Shaping a minibinder for a MarR family regulator

The binder covers a largely helical surface on a MarR family transcriptional regulator from Actinomycetes, where a hydrophobic patch lies among charged and polar side chains. The binder has 69 residues and is built around two helices.

Target sequence: MGGSTTSAHDGPGQALFRFVRYWSRRSIVAGHVVDPERLAHGRDVMVTEAVQALRDRGRPTVNGVAEQLGIDQSGASRFVTQAVERGYLRKISSPSDSRQKLLDVTPDGAALVQAAHEWQEAIFAELASDFSEAEIQQFHRFMERLVAAGETSSEANADRSRP

Starting binder: SLFADYARLNDLGEFVPWARNDLEQAIARGAPPEEIEDAREAYESLQRQYERAQRKYDRDFERWLRERQ

Folding the sequences together gives this model.
């Protein structure tokens, strides 16, 4: 790391990236506050969440999942097939086009996502156990603003690539 | 942006190993040839996407370093 970099005390950007690196390395494989059964289905959570988000927009298709996850159709198709085989998603025919398959979230899929969200909240509660309620509220608002900023940038790029 | 490049690389770093394991499991259990081919295509496509994302991140990071000086 060299002496040309700023120190570990320099600010919120370095803290954010250290947090992301810590959790991307540990949360699934390190196992410290993680429920192994939920981890065994962690990839399916991401696919099922994508389908949930797409349902509100009226186009829950494999192509929609591919766009949502930022991958091509062959990867998305395989992930969806696996989630269907495990019972978290099901394929239904589009009423307006029988060649178009729509995706639906099953009760088991909804329960999987809910369990993952409860796990995420439990992790946060443990890490933030000495935060005040006001600090937690402010942190939550800032995190949502950062996420929204990233999503706005991605949506703008997708719009340029489409129509 | 460099943050978007990093986020994409991080996501692909999770997807590639998952797809590799899926292919290996399908082969080990003697899945039908068409299932093995689907799993292989998914893995190989994600691997190519990962390699492209890595190159893009490296280029954007080098540019960012140069522009600081």
């Amino acid at each position: 790391m060299g002496g040309s970099t700023t120190s570990a005390h320099d600010g919120p950007g370095q803290a954010l990236f250290r947090f992301v690196r810590y959790w991307s390395r540990r949360s699934i494989v390190a196992g410290h506050v993680v429920d192994p059964e939920r981890l065994a289905h962690g990839r399916d959570v991401m696919v099922t969440e994508a389908v949930q988000a797409l349902r509100d927009r009226g186009r829950p298709t494999v192509n929609g999942v591919a766009e949502q996850l930022g991958i091509d159709q062959s990867g998305a198709s395989r992930f969806v097939t696996q989630a269907v085989e495990r019972g978290y998603l099901r394929k239904i025919s589009s009423p307006s086009d029988s060649r178009q398959k729509l995706l639906d979230v099953t009760p088991d899929g909804a329960a999987l996502v809910q369990a993952a969200h409860e796990w995420q909240e439990a992790i946060f509660a443990e890490l933030a156990s000495d935060f005040s309620e006001a600090e937690i509220q402010q942190f939550h608002r800032f995190m949502e603003r950062l996420v929204a900023a990233g999503e706005t940038s991605s949506e703008a790029n997708a719009d340029r690539s489409r129509p | 942006s460099l943050f978007a490049d990093y986020a994409r690389l991080n996501d692909l770093g999770e997807f590639v190993p998952w797809a590799r394991n899926d292919l290996e499991q399908a082969i080990a259990r003697g899945a039908p040839p068409e299932e093995i081919e689907d799993a292989r295509e998914a893995y190989e496509s994600l691997q190519r996407q990962y390699e492209r994302a890595q190159r893009k991140y490296d280029r954007d990071f080098e540019r960012w370093l140069r522009e600081r000086q």

The patch includes the target's M46, I71 and F79, with R43, D72 and R78 around it. All structures and effects on binding described here come from computer prediction, not from experiment. Mutations are always in the binder, and each variant is compared with the parent sequence, the best design up to that point.

In the second helix, A39 grazes the target's R78 and E41 rests against its S74. What happens when both turn hydrophobic in A39F+E41L?

Result: a predicted loss. The variant cannot be placed reliably on the target. Greasy side chains may suit this polar edge poorly, though the two effects cannot be separated.

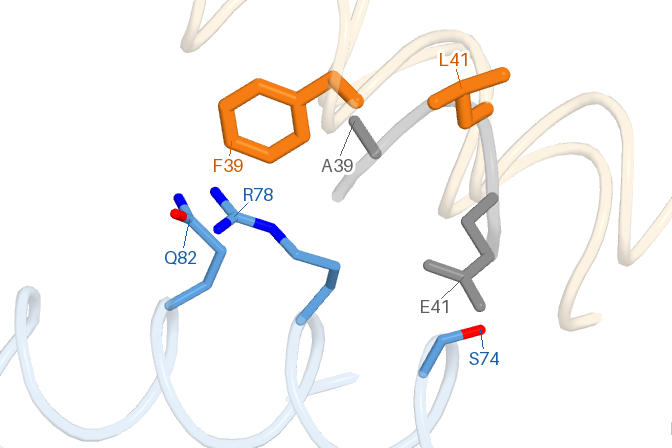
A39F+E41L near target S74, R78 and Q82, with old side chains in gray, new ones in orange and target residues in blue. The close-ups each come from a single predicted structure, whose polar contacts are dashed; the description keeps to bonds found in a majority of the models.

D38, on the same helix, has no lasting contact with the target. Does an aromatic ring there, D38Y, make a difference?

Result: the prediction is essentially unchanged, and the parent sequence stays. The binding pose is uncertain, so little can be said about the tyrosine.

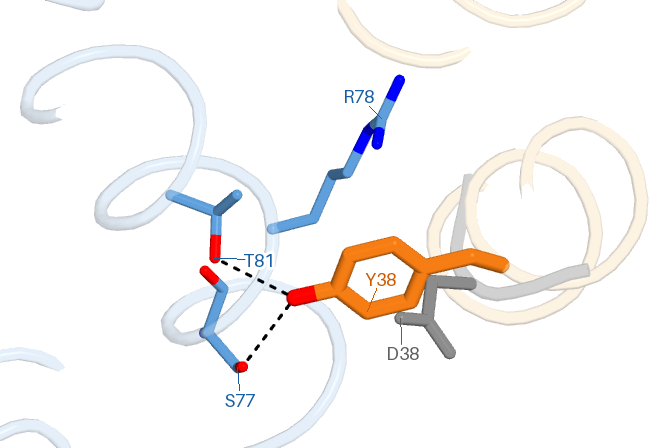
D38Y near target S77, R78 and T81.

The binder's R8 hydrogen-bonds to the backbone of target G70, E14 brushes target S24 and I28, A42 lies against target R78, and S45 hydrogen-bonds to target D72 and S74. How does R8Y+E14I+A42G+S45V fare?

Result: the model predicts a loss and finds no dependable pose. Valine cannot make serine's side-chain hydrogen bonds and glycine tends to loosen helices, but no single cause is isolated.

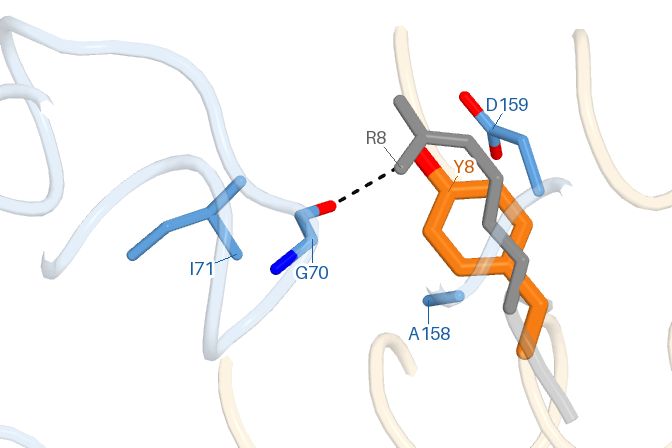
R8Y with target G70, I71, A158 and D159.

In the first helix, W18 leans on the target's R43 and F79, and R29 sits near the like charge of its R78. The binder's V16 and Q54 make no regular contact. What follows from V16I+W18F+R29E+Q54K?

Result: another predicted loss, with the placement unresolved. Any relief from reversing the charge at 29 may be outweighed by the smaller ring at 18.

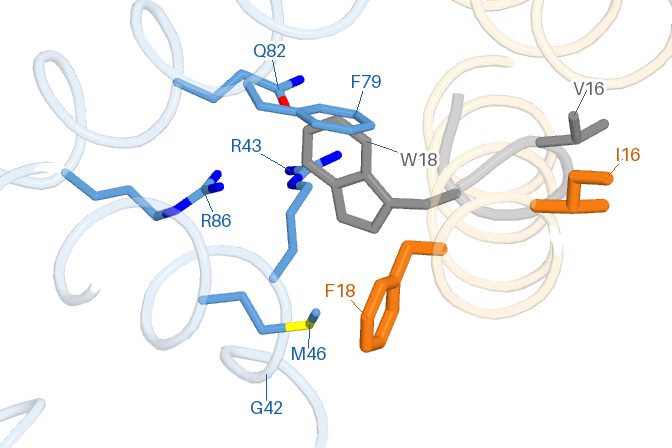
W18F and V16I with target G42, R43, M46, F79, Q82 and R86.

Near the binder's N-terminus, A4 has no stable partner, Y6 lies on target F17, and N10 skims target S24. Add the hydrogen-bonding S45, and what does A4Y+Y6E+N10L+S45A do?

Result: a predicted gain, and this variant becomes the parent sequence. Y4 reaches target S154, L10 meets target V20, and E6 still lies on target F17. A45 only brushes target D72 and S74, while the binder's Q49 trades a hydrogen bond to target D72 for one to the G70 backbone. Extra packing along the first helix plausibly helps, although the credit belongs to the group.

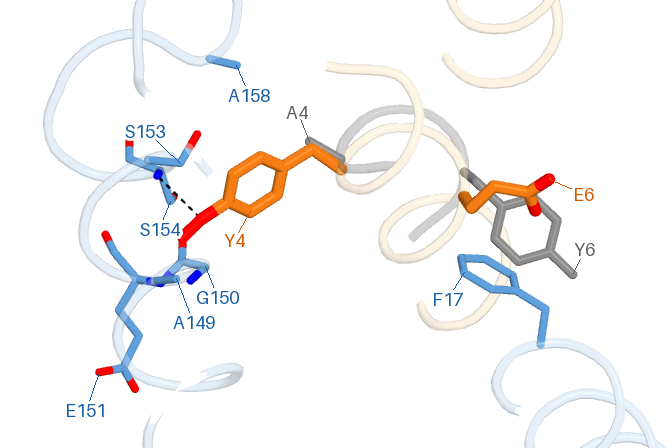
A4Y and Y6E with target F17, A149, G150, E151, S153, S154 and A158.

E14 lightly touches the target's S24, S27 and I28. Does reversing its charge with E14K matter?

Result: no appreciable change is predicted, and the mutation is not kept. K14 grazes target M46, and the binder's W18 slips off target F79. Charge at this marginal position seems to count for little.

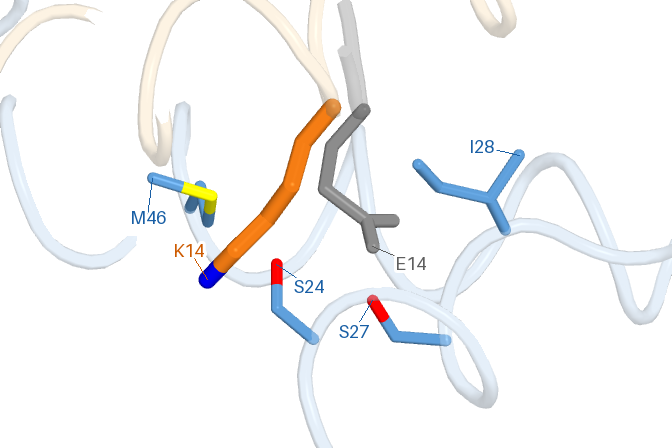
E14K with target S24, S27, I28 and M46.

E6 rests on target F17. W18 spreads over the target's L39, G42, R43, M46 and F79 and hydrogen-bonds to the L39 backbone. What about E6L+W18V?

Result: the predicted loss is large, and no credible pose remains. Valine is probably too small to cover what the indole covers, though the change at 6 may contribute.

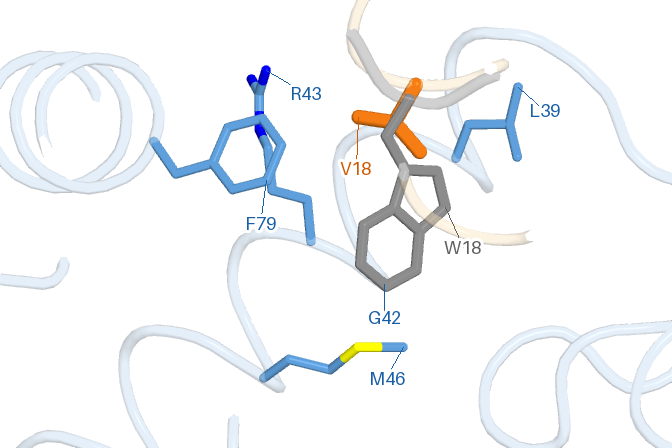
W18V with target L39, G42, R43, M46 and F79.

N21 and Q25, farther along the first helix, each just reach the target's P36. How does the hydrophobic pair N21V+Q25L perform?

Result: a large predicted loss, again without a trustworthy pose. Such faint original contacts do not explain it.

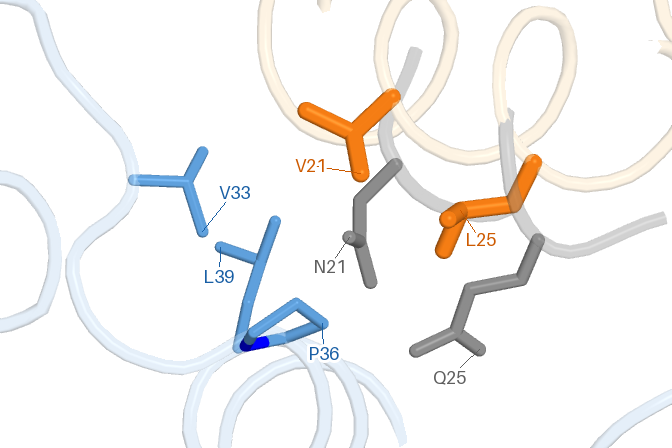
N21V+Q25L near target V33, P36 and L39.

F15 sits among the target's M46, L69, I71 and F79, while D38 still lacks a partner. What does F15I+D38Y bring?

Result: the model predicts a gain, and both mutations are carried forward. I15 keeps target M46, I71 and F79. Y38 lies along target R78 and T81 and hydrogen-bonds to S77 and T81. The binder's L46 picks up target G75, while W18 leaves target F79. Tyrosine offers a flat ring and a hydroxyl, which suit this polar helix. Since D38Y alone was neutral in the starting design, any benefit may depend on I15 or the earlier mutations.

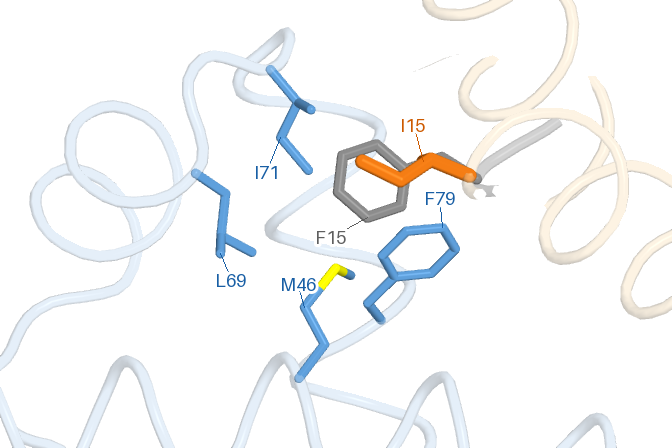
F15I with target M46, L69, I71 and F79.

P17 lies within the first helix and makes no persistent contact with the target. Can P17K have any effect?

Result: yes, a predicted gain, giving a new parent sequence. K17 has no regular partner either, but the binder's N-terminal end shifts. F3 meets target L16, and Y4 leaves target S154 to lie on A149 and hydrogen-bond to the L146 backbone. The binder's L10 loses its packing with target V20. Proline interrupts a helix's backbone hydrogen bonding, so removing it may let the helix seat better.

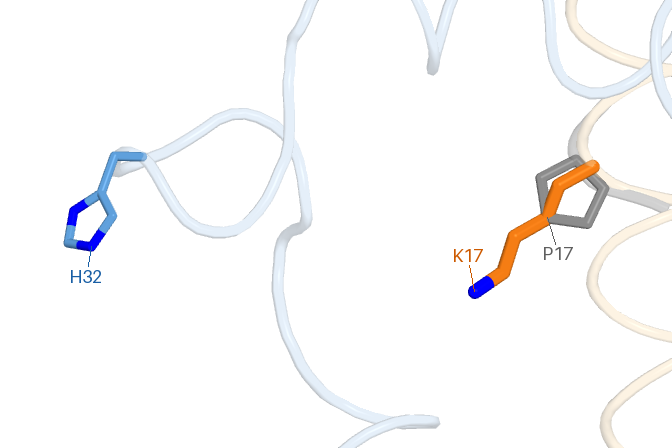
P17K with target H32.

A45 now fits against the target's D72. What happens with a positive charge there, A45K?

Result: a large loss is predicted, and the binder cannot be positioned with confidence. The site is probably too tight for lysine, despite the neighbouring acid. That fits the presence of serine or alanine in every parent sequence, and of valine in a losing variant.

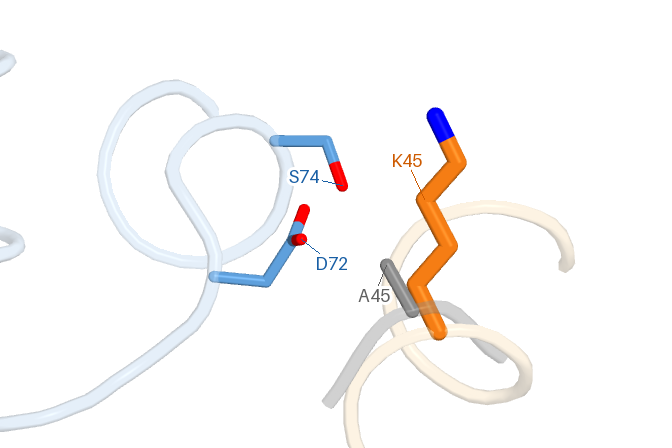
A45K with target D72 and S74.

D11 and N21 in the first helix, and A31 in the connecting loop, have no consistent target contacts at this stage. How does D11E+N21A+A31E compare?

Result: a predicted gain, and all three enter the parent sequence. A21 grazes target L39, while E11 and E31 remain free. Elsewhere, Y4 settles against target L146, D5 hydrogen-bonds to target N157, and R29 is no longer close to target R78. The effect may be indirect: glutamate and alanine favor helices more than aspartate and asparagine do, or the valine tried at 21.

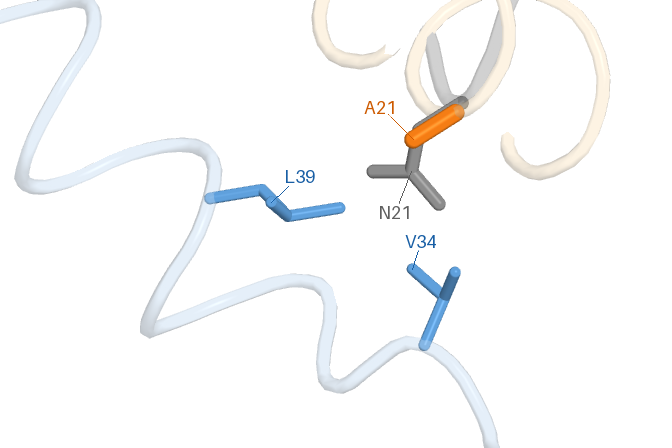
N21A with target V34 and L39.

Y4 lies across the target's L146, A149 and G150, and D5 bonds to its N157. Q49 touches target I71 and hydrogen-bonds to the backbone at G70 and D72. What comes of Y4S+D5N+Q49R?

Result: the prediction shows a large loss, with no reliable pose. Serine cannot replace the ring's packing, and arginine may fit the target loop less well than glutamine. Either could be responsible, as could N5.

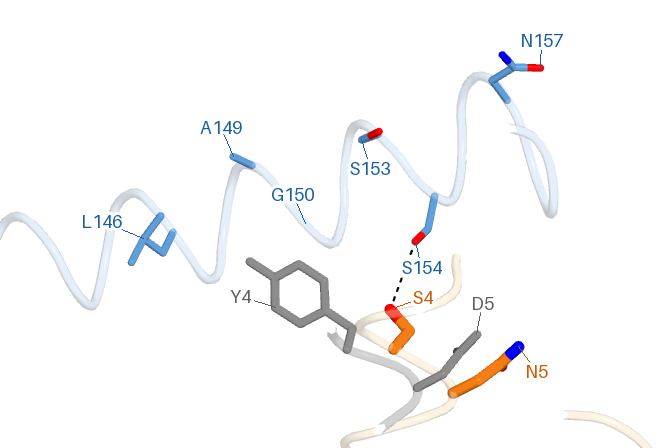
Y4S and D5N with target L146, A149, G150, S153, S154 and N157.

A19 touches the target's F79. What does a bigger hydrophobic side chain, A19W, do there?

Result: this single mutation causes a large predicted loss and leaves the pose undetermined. Alanine already reaches the target, so tryptophan probably has no room.

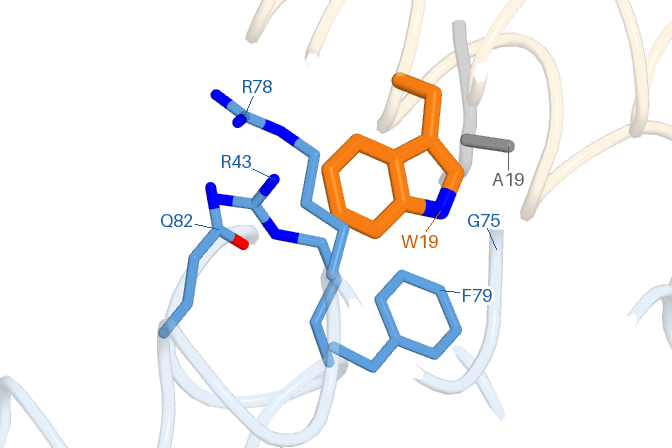
A19W with target R43, G75, R78, F79 and Q82.

The backbone of S1 hydrogen-bonds to target S153, Y4 both packs and hydrogen-bonds at target L146, and I15 contacts target M46, I71 and F79. How is S1I+Y4F+I15L received?

Result: a large predicted loss. I1 rests on target S153, F4 retains only target G150, and L15 loses target I71. The binder's D5, A45 and L46 also shed contacts, although Q49 and R52 gain packing and a salt bridge, respectively, with target D72. The tyrosine hydroxyl and isoleucine's branching may both matter.

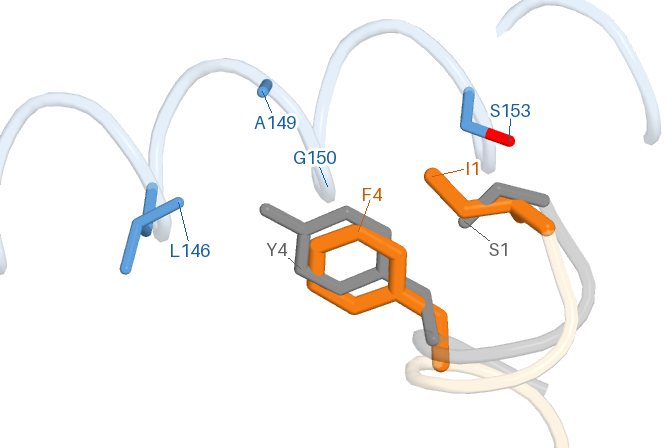
Y4F and S1I with target L146, A149, G150 and S153.

D22 forms salt bridges with the target's R43 and R78, while E14 and E41 only skim its S24 and S74, respectively. Where does E14R+D22S+E41M lead?

Result: to a large predicted loss. S22 hydrogen-bonds to target R78 and Q82, R14 has no firm partner, and M41 still skims target S74. Y4 also loses its packing with target L146. Because E14K was neutral, the missing salt bridges are the likelier cause.

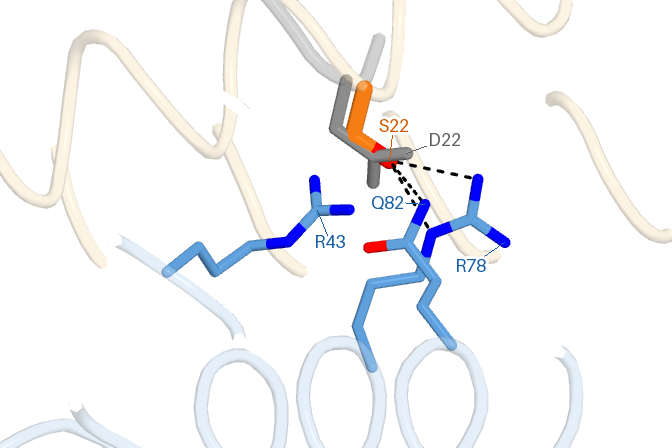
D22S with target R43, R78 and Q82.

W18 covers target L39, G42, R43 and M46, D22 pairs with the target's arginines, and Y38 engages target S77, R78 and T81. What is the effect of W18Y+D22E+Y38D?

Result: the model predicts a large loss. Y18 keeps tryptophan's partners and adds target F79. E22 holds target R78 and gains Q82 but lets go of R43, and D38 merely grazes target R78. The binder's Y4 and D5 lose contacts too. The changes at 22 and 38 look more costly than the one at 18.

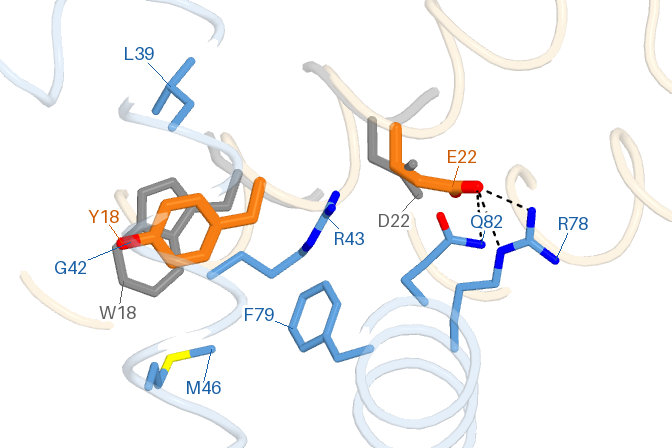
W18Y and D22E with target L39, G42, R43, M46, R78, F79 and Q82.

D5 bonds to target N157, L10 brushes target V20 and S24, A19 meets target F79, and Y38 lies along target R78 and T81. How does D5S+L10K+A19H+Y38K turn out?

Result: a large loss in predicted binding. H19 hydrogen-bonds to the target's G75 backbone and touches R78 and F79, and the binder's W18, D22 and A42 add contacts. However, S5 and K38 keep only faint contacts, K10 has no steady one, and E6 loses target F17 and its salt bridge to R21. Histidine may pry the binder out of position, and lysine is a poor match beside target R78.

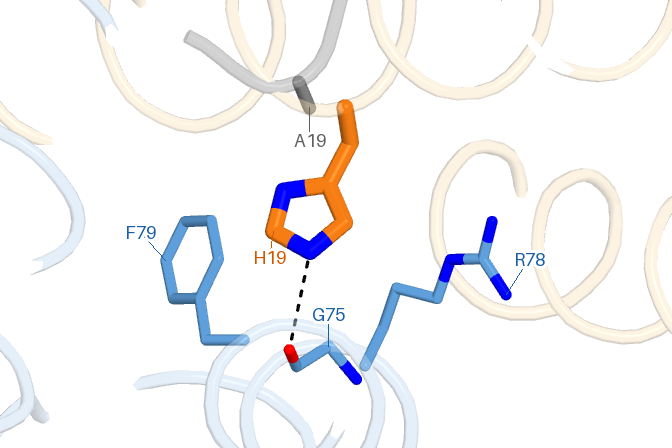
A19H with target G75, R78 and F79.

The best design overall carries A4Y+Y6E+N10L+D11E+F15I+P17K+N21A+A31E+D38Y+S45A. Its predicted binding is far better than that of the starting design, and its modelled interface is confident.

Final binder: SLFYDEARLLELGEIVKWARADLEQAIARGEPPEEIEYAREAYEALQRQYERAQRKYDRDFERWLRERQ

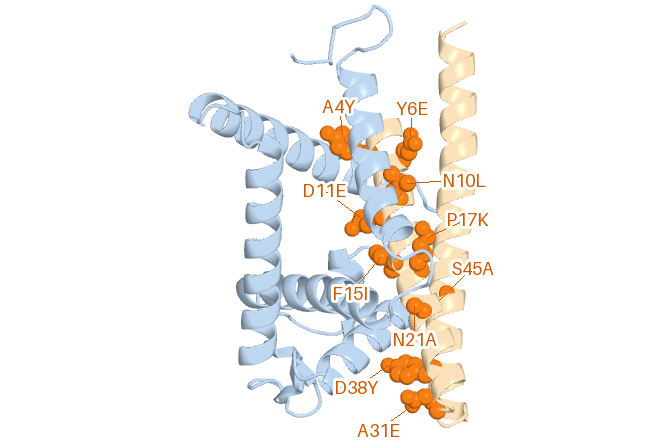
The whole final complex, with the target in pale blue, the binder in pale orange and side chains that differ from the start as orange spheres.

What, then, does this target want? The predictions favor a hydrophobic centre, with the binder's I15 and L46 against target I71 and F79, and the broad ring of W18 across target L39, G42, R43 and M46. Around it they favor matched polar groups: aspartate at 22 between target R43 and R78, tyrosine at 38 along target S77 to T81, and R8 and Q49 bonding to the backbone around target G70. At the binder's N-terminus, the modelled hold comes from F3 on target L16, F17 and V20, Y4 at target L146, D5 at target N157, and E6 at target F17 and R21. Many of these preferences are inferred from mutations made in groups.

The clearest warnings come from single mutations. The predictions favor keeping binder positions 19 and 45 small, even where a larger residue seems to offer more hydrophobic contact or an opposite charge. They also favor replacing the proline at 17 with a helix-friendly residue, although that position has no steady contact with the target.